# Reading a minibinder interface on a GntR-family regulator

The binder covers a surface of helices, strands and adjoining loops on a GntR-family transcriptional regulator from Actinomycetes. This patch mixes charged side chains, nonpolar ones and several glycines.

Target sequence: MSLAIRIRDEDPTPPYEQLRAQIATAIVTGQLATGTRIPPVRQLARDLGVATGTVARAYKELEQAGLVSTGRGAGTRVTGTASTTSPDPLDALAEDFVARARALGSPDEAIREAVTSQLT

Starting minibinder, 91 residues: SNYNKELIKKALEYIRELYEINPPKPGDEDYEEFYSPEAIVENFMDALDILIIHGYDYTEEDMKELDEIIKAKEKDYEKQIEFLERLLEEQ

Structure prediction before any mutation:
């Protein structure tokens, strides 16, 4: 995997948010495919010259957003899906959810019911 | 703390599942790469991510030992397990 991350000290955006946003964009645009392993926290921190806490916070926020998964074996991996067009964030999330639900064997009506249940 | 104990147990389980449950065997295509020093260190870093991402706070002494294990690049994962077991014992 080749991930081009650029942290700018002169940018008022905190480094952890710069990192989070760049990884999130790479996932949503399909540069990082579902199942791709992203580097361990210590490795990425060393490569970028930032504190391990900076990378750990970015990864935690990505996990909370459902874009990566940790602790399921084989490191931290992308769980989001790519969009074929300029993504609306909601559309990208919906596409990912539907793809994963179908992979579990859920029929479309069950998927609709699950989403509807969460809205009430 | 019980929260820290669970994080450490998950990291131990990660390492043990890789090496003790169904590891590559001699003759398998990926055997040499799987047991390379680089792969062993990377797998350790993956297990440590379970701790670091979820807020585990290492002491200076733990960080020093951790750094020594990573720098050694040994072909043997036993020091990794010993480190994690000692962290668990200290909770």
């Amino acid at each position: 995997m080749s991930l081009a991350i650029r942290i700018r000290d002169e940018d008022p955006t905190p480094p952890y948010e710069q990192l989070r946003a760049q990884i999130a964009t790479a996932i949503v645009t399909g540069q990082l495919a579902t199942g791709t392993r992203i580097p361990p926290v210590r490795q990425l921190a060393r490569d970028l010259g930032v504190a391990t806490g900076t990378v750990a916070r970015a990864y935690k926020e990505l996990e909370q957003a459902g874009l990566v998964s940790t602790g399921r074996g084989a490191g931290t991996r992308v769980t989001g899906t790519a969009s074929t067009t300029s993504p609306d964030p909601l559309d990208a999330l919906a596409e990912d959810f539907v793809a994963r639900a179908r992979a579990l064997g859920s029929p479309d009506e069950a998927i609709r019911e699950a989403v509807t249940s969460q809205l009430t | 703390s019980n929260y820290n104990k669970e994080l450490i147990k998950k990291a131990l389980e990660y390492i043990r599942e890789l090496y003790e449950i169904n590891p590559p065997k001699p003759g398998d295509e990926d055997y040499e790469e799987f047991y390379s020093p680089e792969a062993i260190v990377e797998n350790f870093m993956d297990a440590l991510d379970i701790l670091i991402i979820h807020g585990y706070d290492y002491t200076e002494e733990d960080m020093k030992e951790l750094d020594e294990i990573i720098k050694a690049k040994e072909k043997d994962y036993e020091k990794q397990i010993e480190f994690l077991e000692r962290l668990l014992e200290e909770q």

However believable they seem, all structures and binding effects here are computed, and none is measured. Each mutant is made from the best design so far, called the reference, and compared with it. The first reference is the starting design, which the model cannot place on the target with confidence.

## Y14L

Q: What happens when Y14L replaces a tyrosine in binder helix 1 with leucine?

A: The mutant ranks about the same and is set aside. Neither version has a reliable pose, so there are no contacts to compare.

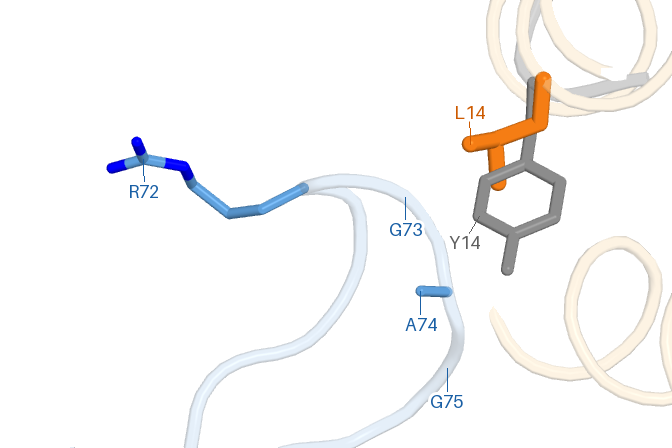
Y14L near target Arg72, Gly73, Ala74 and Gly75, with the old side chain gray, the new one orange and target residues blue. Each close-up shows one of several predicted models, with close polar atoms joined by dashes; only those that persist from model to model count as bonds in the text.

## E42Q

Q: How does E42Q, which removes a negative charge from binder helix 3, fare?

A: Predicted affinity is essentially unchanged, and the reference stays. Binder Gln42 rests against target Pro40, but this contact brings no evident advantage.

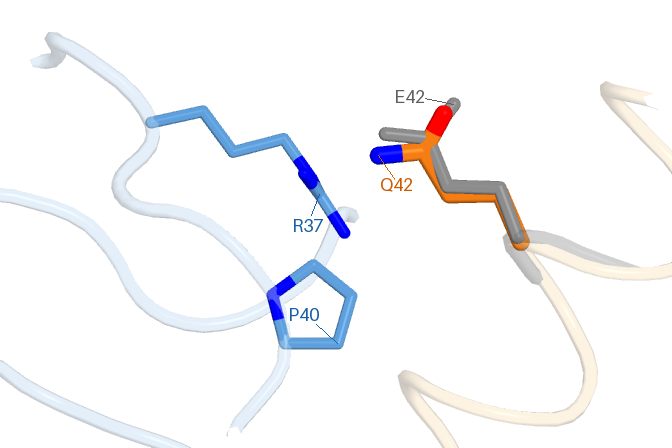
E42Q beside target Arg37 and Pro40.

## M63E

Q: What follows when M63E turns a methionine in binder helix 4 into glutamate?

A: Predicted affinity increases greatly, and this mutant becomes the reference. The binder now has a confident pose, in which its Glu63 forms a salt bridge with target Arg42. That charge pair, which methionine cannot make, probably helps fix the binder's position.

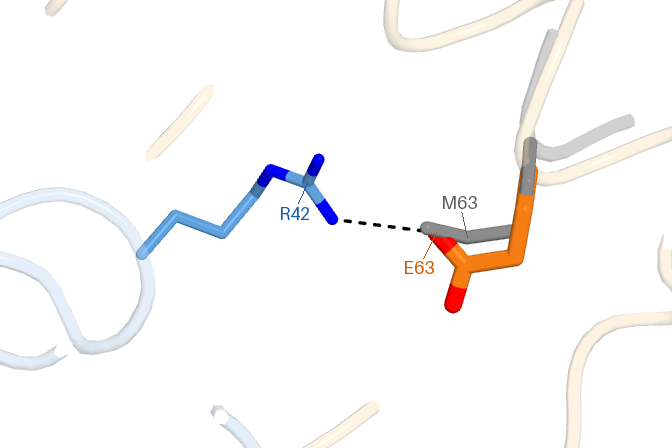
M63E beside target Arg42.

## D49T and I53A

Q: What do D49T and I53A do together in binder helix 3?

A: The pair is predicted to be severely damaging and is dropped. In the reference, binder Asp49 lies against target Pro40 and Val41 and hydrogen-bonds to the Val41 backbone. Binder Ile53 nestles among target Val41, Tyr59, Lys60 and Thr70. The mutant has no dependable pose, and this comparison cannot divide the blame.

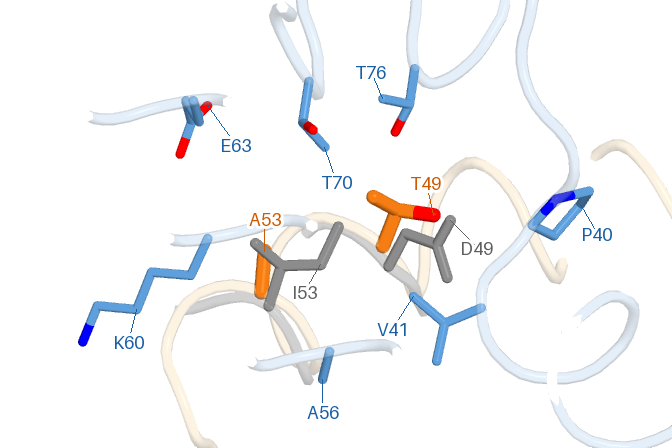
D49T and I53A laid onto the reference pose, near target Pro40, Val41, Lys60 and Thr70.

## I53A

Q: How does I53A fare alone, with binder Asp49 left in place?

A: It ranks far worse and is not kept. Alanine lacks the reach of binder Ile53 toward target Val41, Tyr59, Lys60 and Thr70, and the pose becomes uncertain. Losing this nonpolar packing appears sufficient to unsettle the interface.

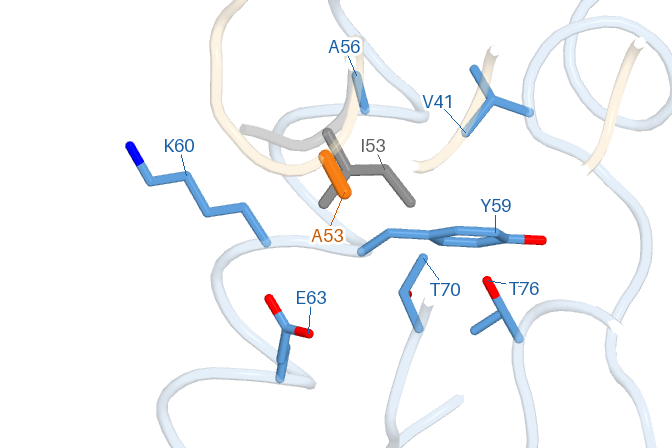
I53A laid onto the reference pose, near target Val41, Tyr59, Lys60 and Thr70.

## L48V

Q: What comes of L48V, which puts a shorter nonpolar side chain in binder helix 3?

A: The edit is predicted to impair binding, so binder Leu48 stays. Leucine only grazes target Arg42, and valine makes no lasting contact. So small a loss may not explain the result, and valine's poorer fit to helices could contribute.

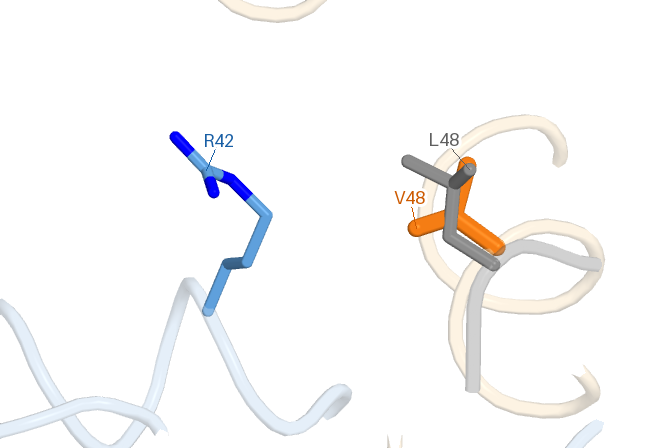
L48V near target Arg42.

## I53A and E63M

Q: What is the effect of combining I53A in binder helix 3 with E63M in helix 4?

A: By the model, this mutant is far less likely to bind, and it is discarded. It gives up both the packing of binder Ile53 and the salt bridge from binder Glu63 to target Arg42. Its uncertain pose agrees with the earlier single edits at each position.

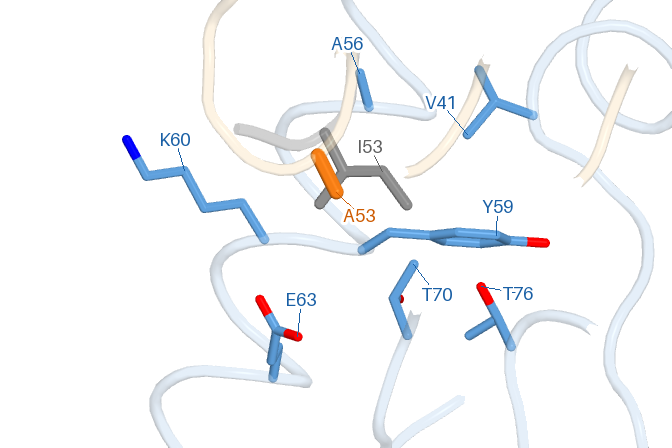
I53A laid onto the reference pose, with target Val41, Tyr59, Lys60 and Thr70 around it.

## E63L and D67M

Q: Suppose E63L and D67M make two acidic residues of binder helix 4 nonpolar. What then?

A: Predicted affinity decreases sharply, and the reference stands. Binder Glu63 and Asp67 each form a salt bridge with target Arg42, whereas the mutant cannot be placed reliably. Lost charge pairing is the likely cause, although the share due to D67M is unknown.

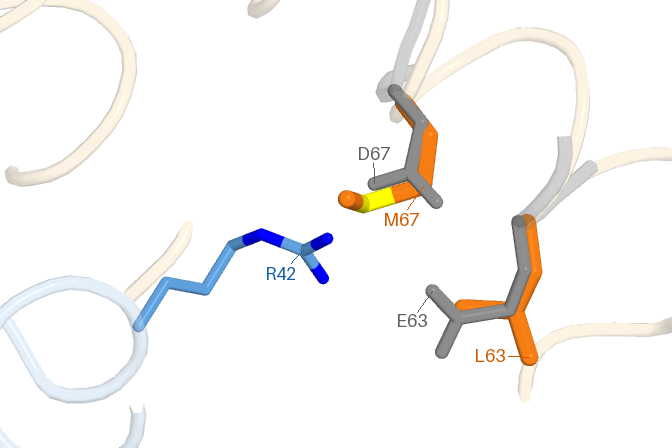
E63L and D67M laid onto the reference pose beside target Arg42.

## Y14L and M45L

Q: How does the binder respond to Y14L in helix 1 together with M45L in helix 3?

A: The mutant ranks far worse, and neither edit is kept. Binder Leu14 still touches target Gly73 but loses the hydrogen bonds that tyrosine makes to the backbone of target Ala74 and Gly75. Binder Leu45 keeps methionine's contact with target Pro40 and adds Arg42.

Elsewhere, binder Ile52 trades target Ala56 for Arg42, while binder Ile53 and His54 lose contact with target Thr70. The missing tyrosine hydroxyl may let the interface shift, but M45L could also be responsible.

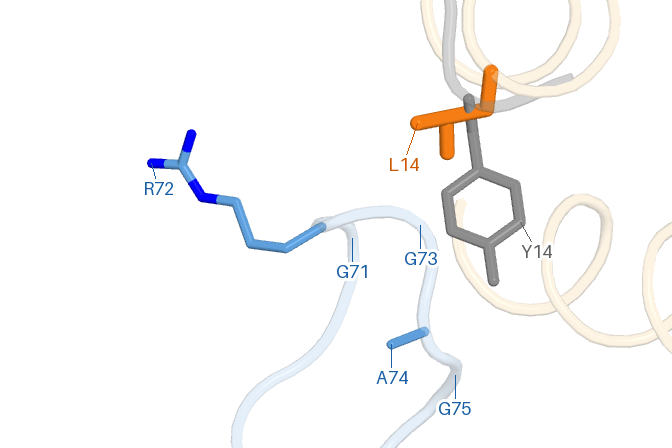
Y14L beside target residues Gly71 through Gly75.

## E63P and I70T

Q: Where do E63P and I70T, both in binder helix 4, leave the design?

A: Together they are predicted to impair binding severely, so both are dropped. In the reference, binder Glu63 pairs with target Arg42 and binder Ile70 brushes it, while the mutant has no trustworthy pose. Proline removes the charge and may distort the helix, though its effect cannot be separated from that of I70T.

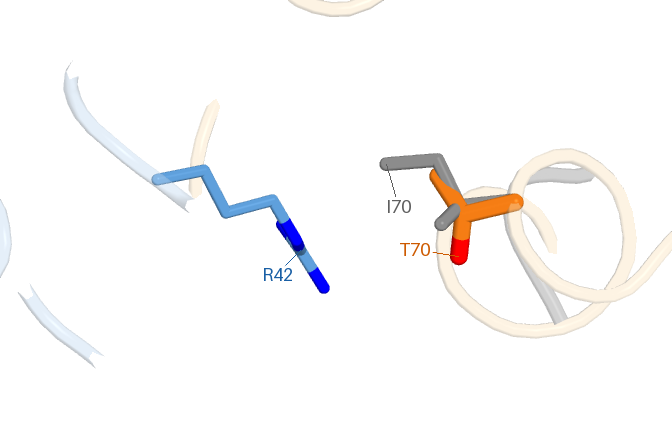
I70T near target Arg42.

## K10E and L66I

Q: What results from K10E in binder helix 1 combined with L66I in helix 4?

A: The pair is predicted to be advantageous, and both edits enter the reference. Binder Lys10 has no stable target contact, whereas Glu10 lightly touches target Gly71 and Arg72. Binder Ile66 lies against target Arg42, as leucine does, and binder Tyr14 loses its hydrogen bond to the target Gly75 backbone. A negative charge may suit the neighbourhood of target Arg72, but neither edit can be credited alone.

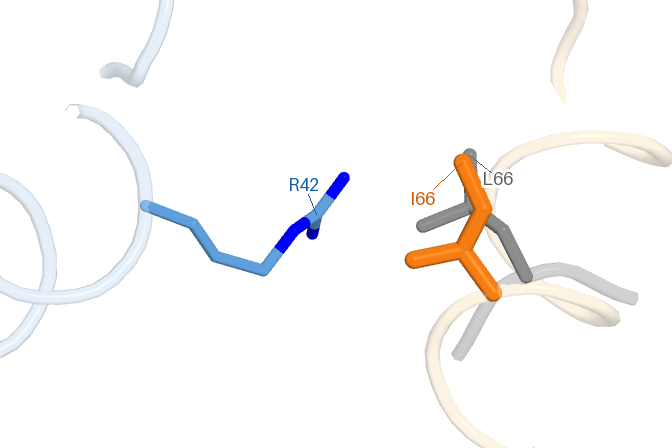
L66I beside target Arg42.

## E13I

Q: What does E13I, from glutamate to isoleucine in binder helix 1, do to the ranking?

A: The ranking hardly moves, and the reference is unchanged. Binder Glu13 forms a salt bridge with target Arg72, while Ile13 has no persistent target contact. The bridge may barely repay the cost of drawing two charges away from water.

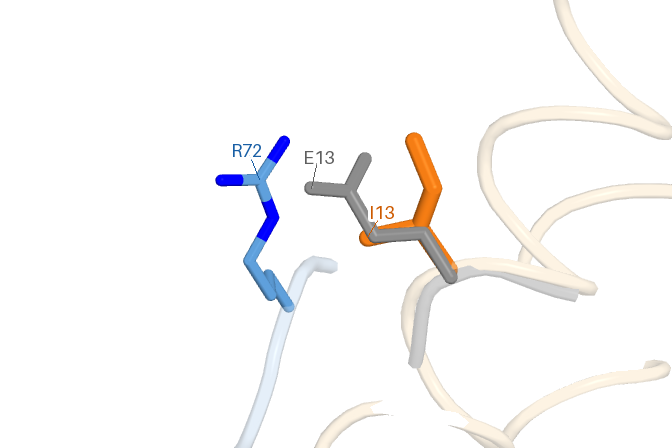
E13I near target Arg72.

## D49E

Q: D49E lengthens an acidic side chain in binder helix 3 by one carbon. What is the result?

A: Predicted affinity decreases steeply, so binder Asp49 stays. Aspartate fits against target Pro40 and Val41 and hydrogen-bonds to the Val41 backbone, but with glutamate the model loses confidence in the pose. Since the charge is the same, the site probably demands a particular length.

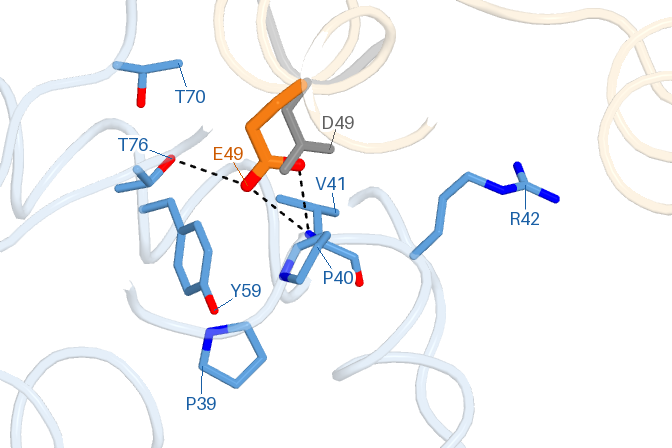
D49E near target Pro40, Val41 and Arg42.

## M45E

Q: How does M45E, which adds a negative charge to binder helix 3, turn out?

A: It is predicted to be tolerated, with no clear gain, and is not carried forward. Binder Met45 touches target Pro40, Arg42 and Gln43. Glutamate keeps the Pro40 contact and forms a salt bridge with target Arg46, while binder Glu10 settles against target Arg72. The gains may roughly offset the lost packing.

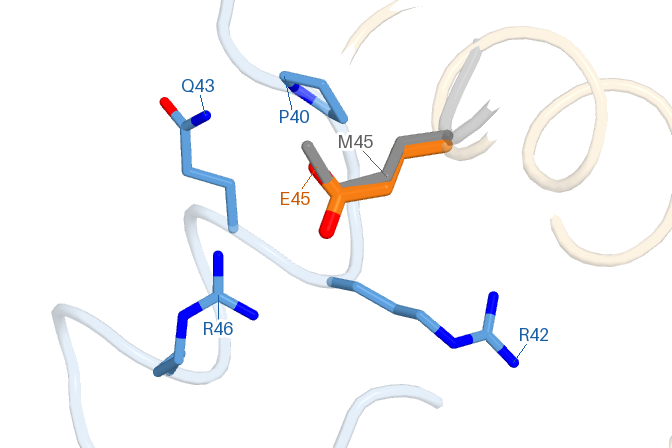
M45E with target Pro40, Arg42, Gln43 and Arg46.

## I53A with Glu10 and Ile66 present

Q: What does I53A do now that the reference carries K10E and L66I?

A: The mutant again ranks far worse and is rejected. Binder Ile53 still contacts target Val41, Tyr59, Lys60 and Thr70, and alanine again leaves the pose unresolved. The newer edits evidently cannot make up for the missing bulk.

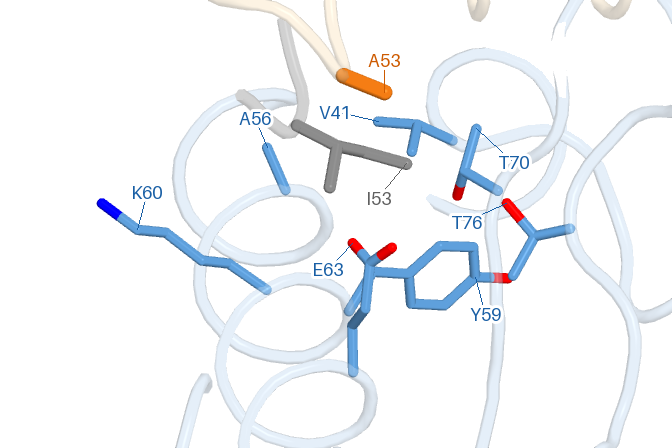
I53A among target Val41, Tyr59, Lys60 and Thr70.

## D49F

Q: What happens when D49F puts an aromatic ring in binder helix 3?

A: The model finds this mutant far less likely to bind, and the reference holds. Phenylalanine's side chain cannot replace the hydrogen bond from binder Asp49 to the target Val41 backbone, and no reliable pose emerges. Taken with D49E, this suggests that the site needs a compact hydrogen-bond acceptor.

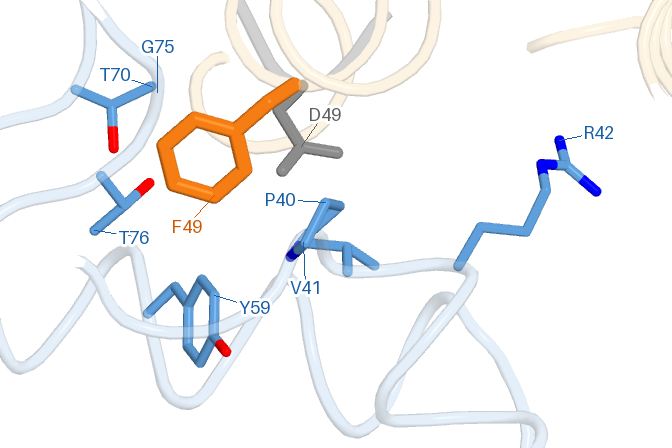
D49F laid onto the reference pose, near target Pro40, Val41 and Arg42.

## L18K

Q: How does L18K, from leucine to lysine in binder helix 1, compare?

A: It is predicted to improve binding and joins the reference. Binder Leu18 makes no consistent target contact, but Lys18 lies against target Gly73 and hydrogen-bonds to its backbone. Binder Tyr14 also regains its bond to the target Gly75 backbone. Glycine leaves the backbone accessible, which plausibly suits a long, flexible donor such as lysine.

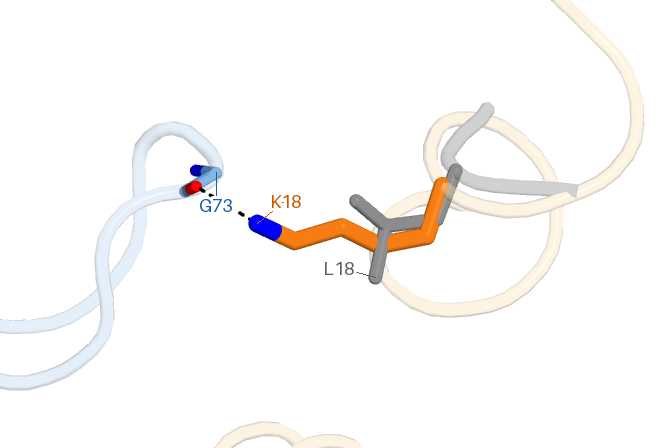
L18K beside target Gly73.

## I70P

Q: What is the effect of I70P, from isoleucine to proline in binder helix 4?

A: The mutant ranks worse and is not adopted. The light contact between binder Ile70 and target Arg42 disappears. Binder Lys18 also stops packing against target Gly73, as does binder His54 against target Thr70. Proline may disturb the helix and shift these other contacts.

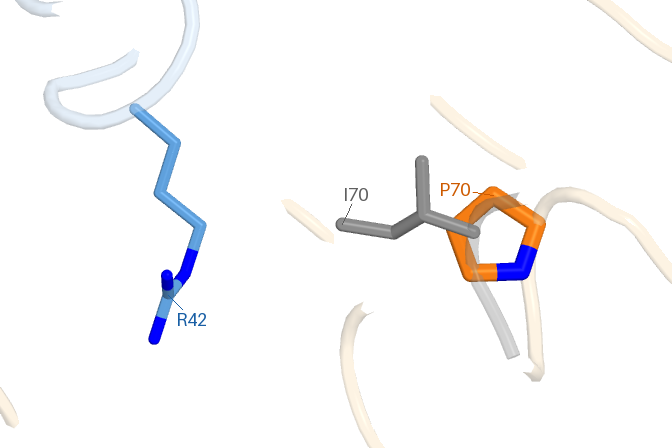
I70P near target Arg42.

## The best design and what the target wants

The best design is the L18K mutant, which also carries M63E, K10E and L66I. It ranks far better than the start, and its interface is predicted with confidence.

Final sequence: SNYNKELIKEALEYIREKYEINPPKPGDEDYEEFYSPEAIVENFMDALDILIIHGYDYTEEDEKEIDEIIKAKEKDYEKQIEFLERLLEEQ

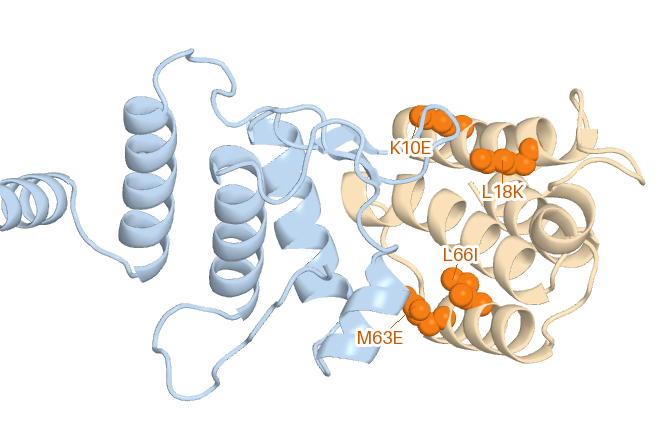
The whole final complex, with the target pale blue, the binder pale orange and the side chains that differ from the start as orange spheres.

In binder helix 3, the predictions favor a short aspartate at position 49 to meet the target Val41 backbone, and a bulky nonpolar residue such as Ile53 against target Val41, Tyr59, Lys60 and Thr70. Binder position 45, on target Pro40, accepts methionine or glutamate. Binder Glu42 and Asp46 also pair with target Arg37, and binder His54 hydrogen-bonds to target Glu63, though no mutant isolates the value of these bonds.

In binder helix 4, the predictions favor glutamate at position 63 to pair with target Arg42, with nonpolar packing from binder position 66. In helix 1, they favor hydrogen-bond donors for the backbone of the target's glycine-rich loop, namely binder Lys18 and, less certainly, Tyr14.

The predictions argue against shrinking binder Ile53 to alanine, enlarging Asp49, removing the charge of binder Glu63, putting valine at position 48 or introducing proline into helix 4. They also favor judging each salt bridge by its location, since the one from binder position 63 appears to matter greatly, while losing one at 13 or gaining one at 45 changes little.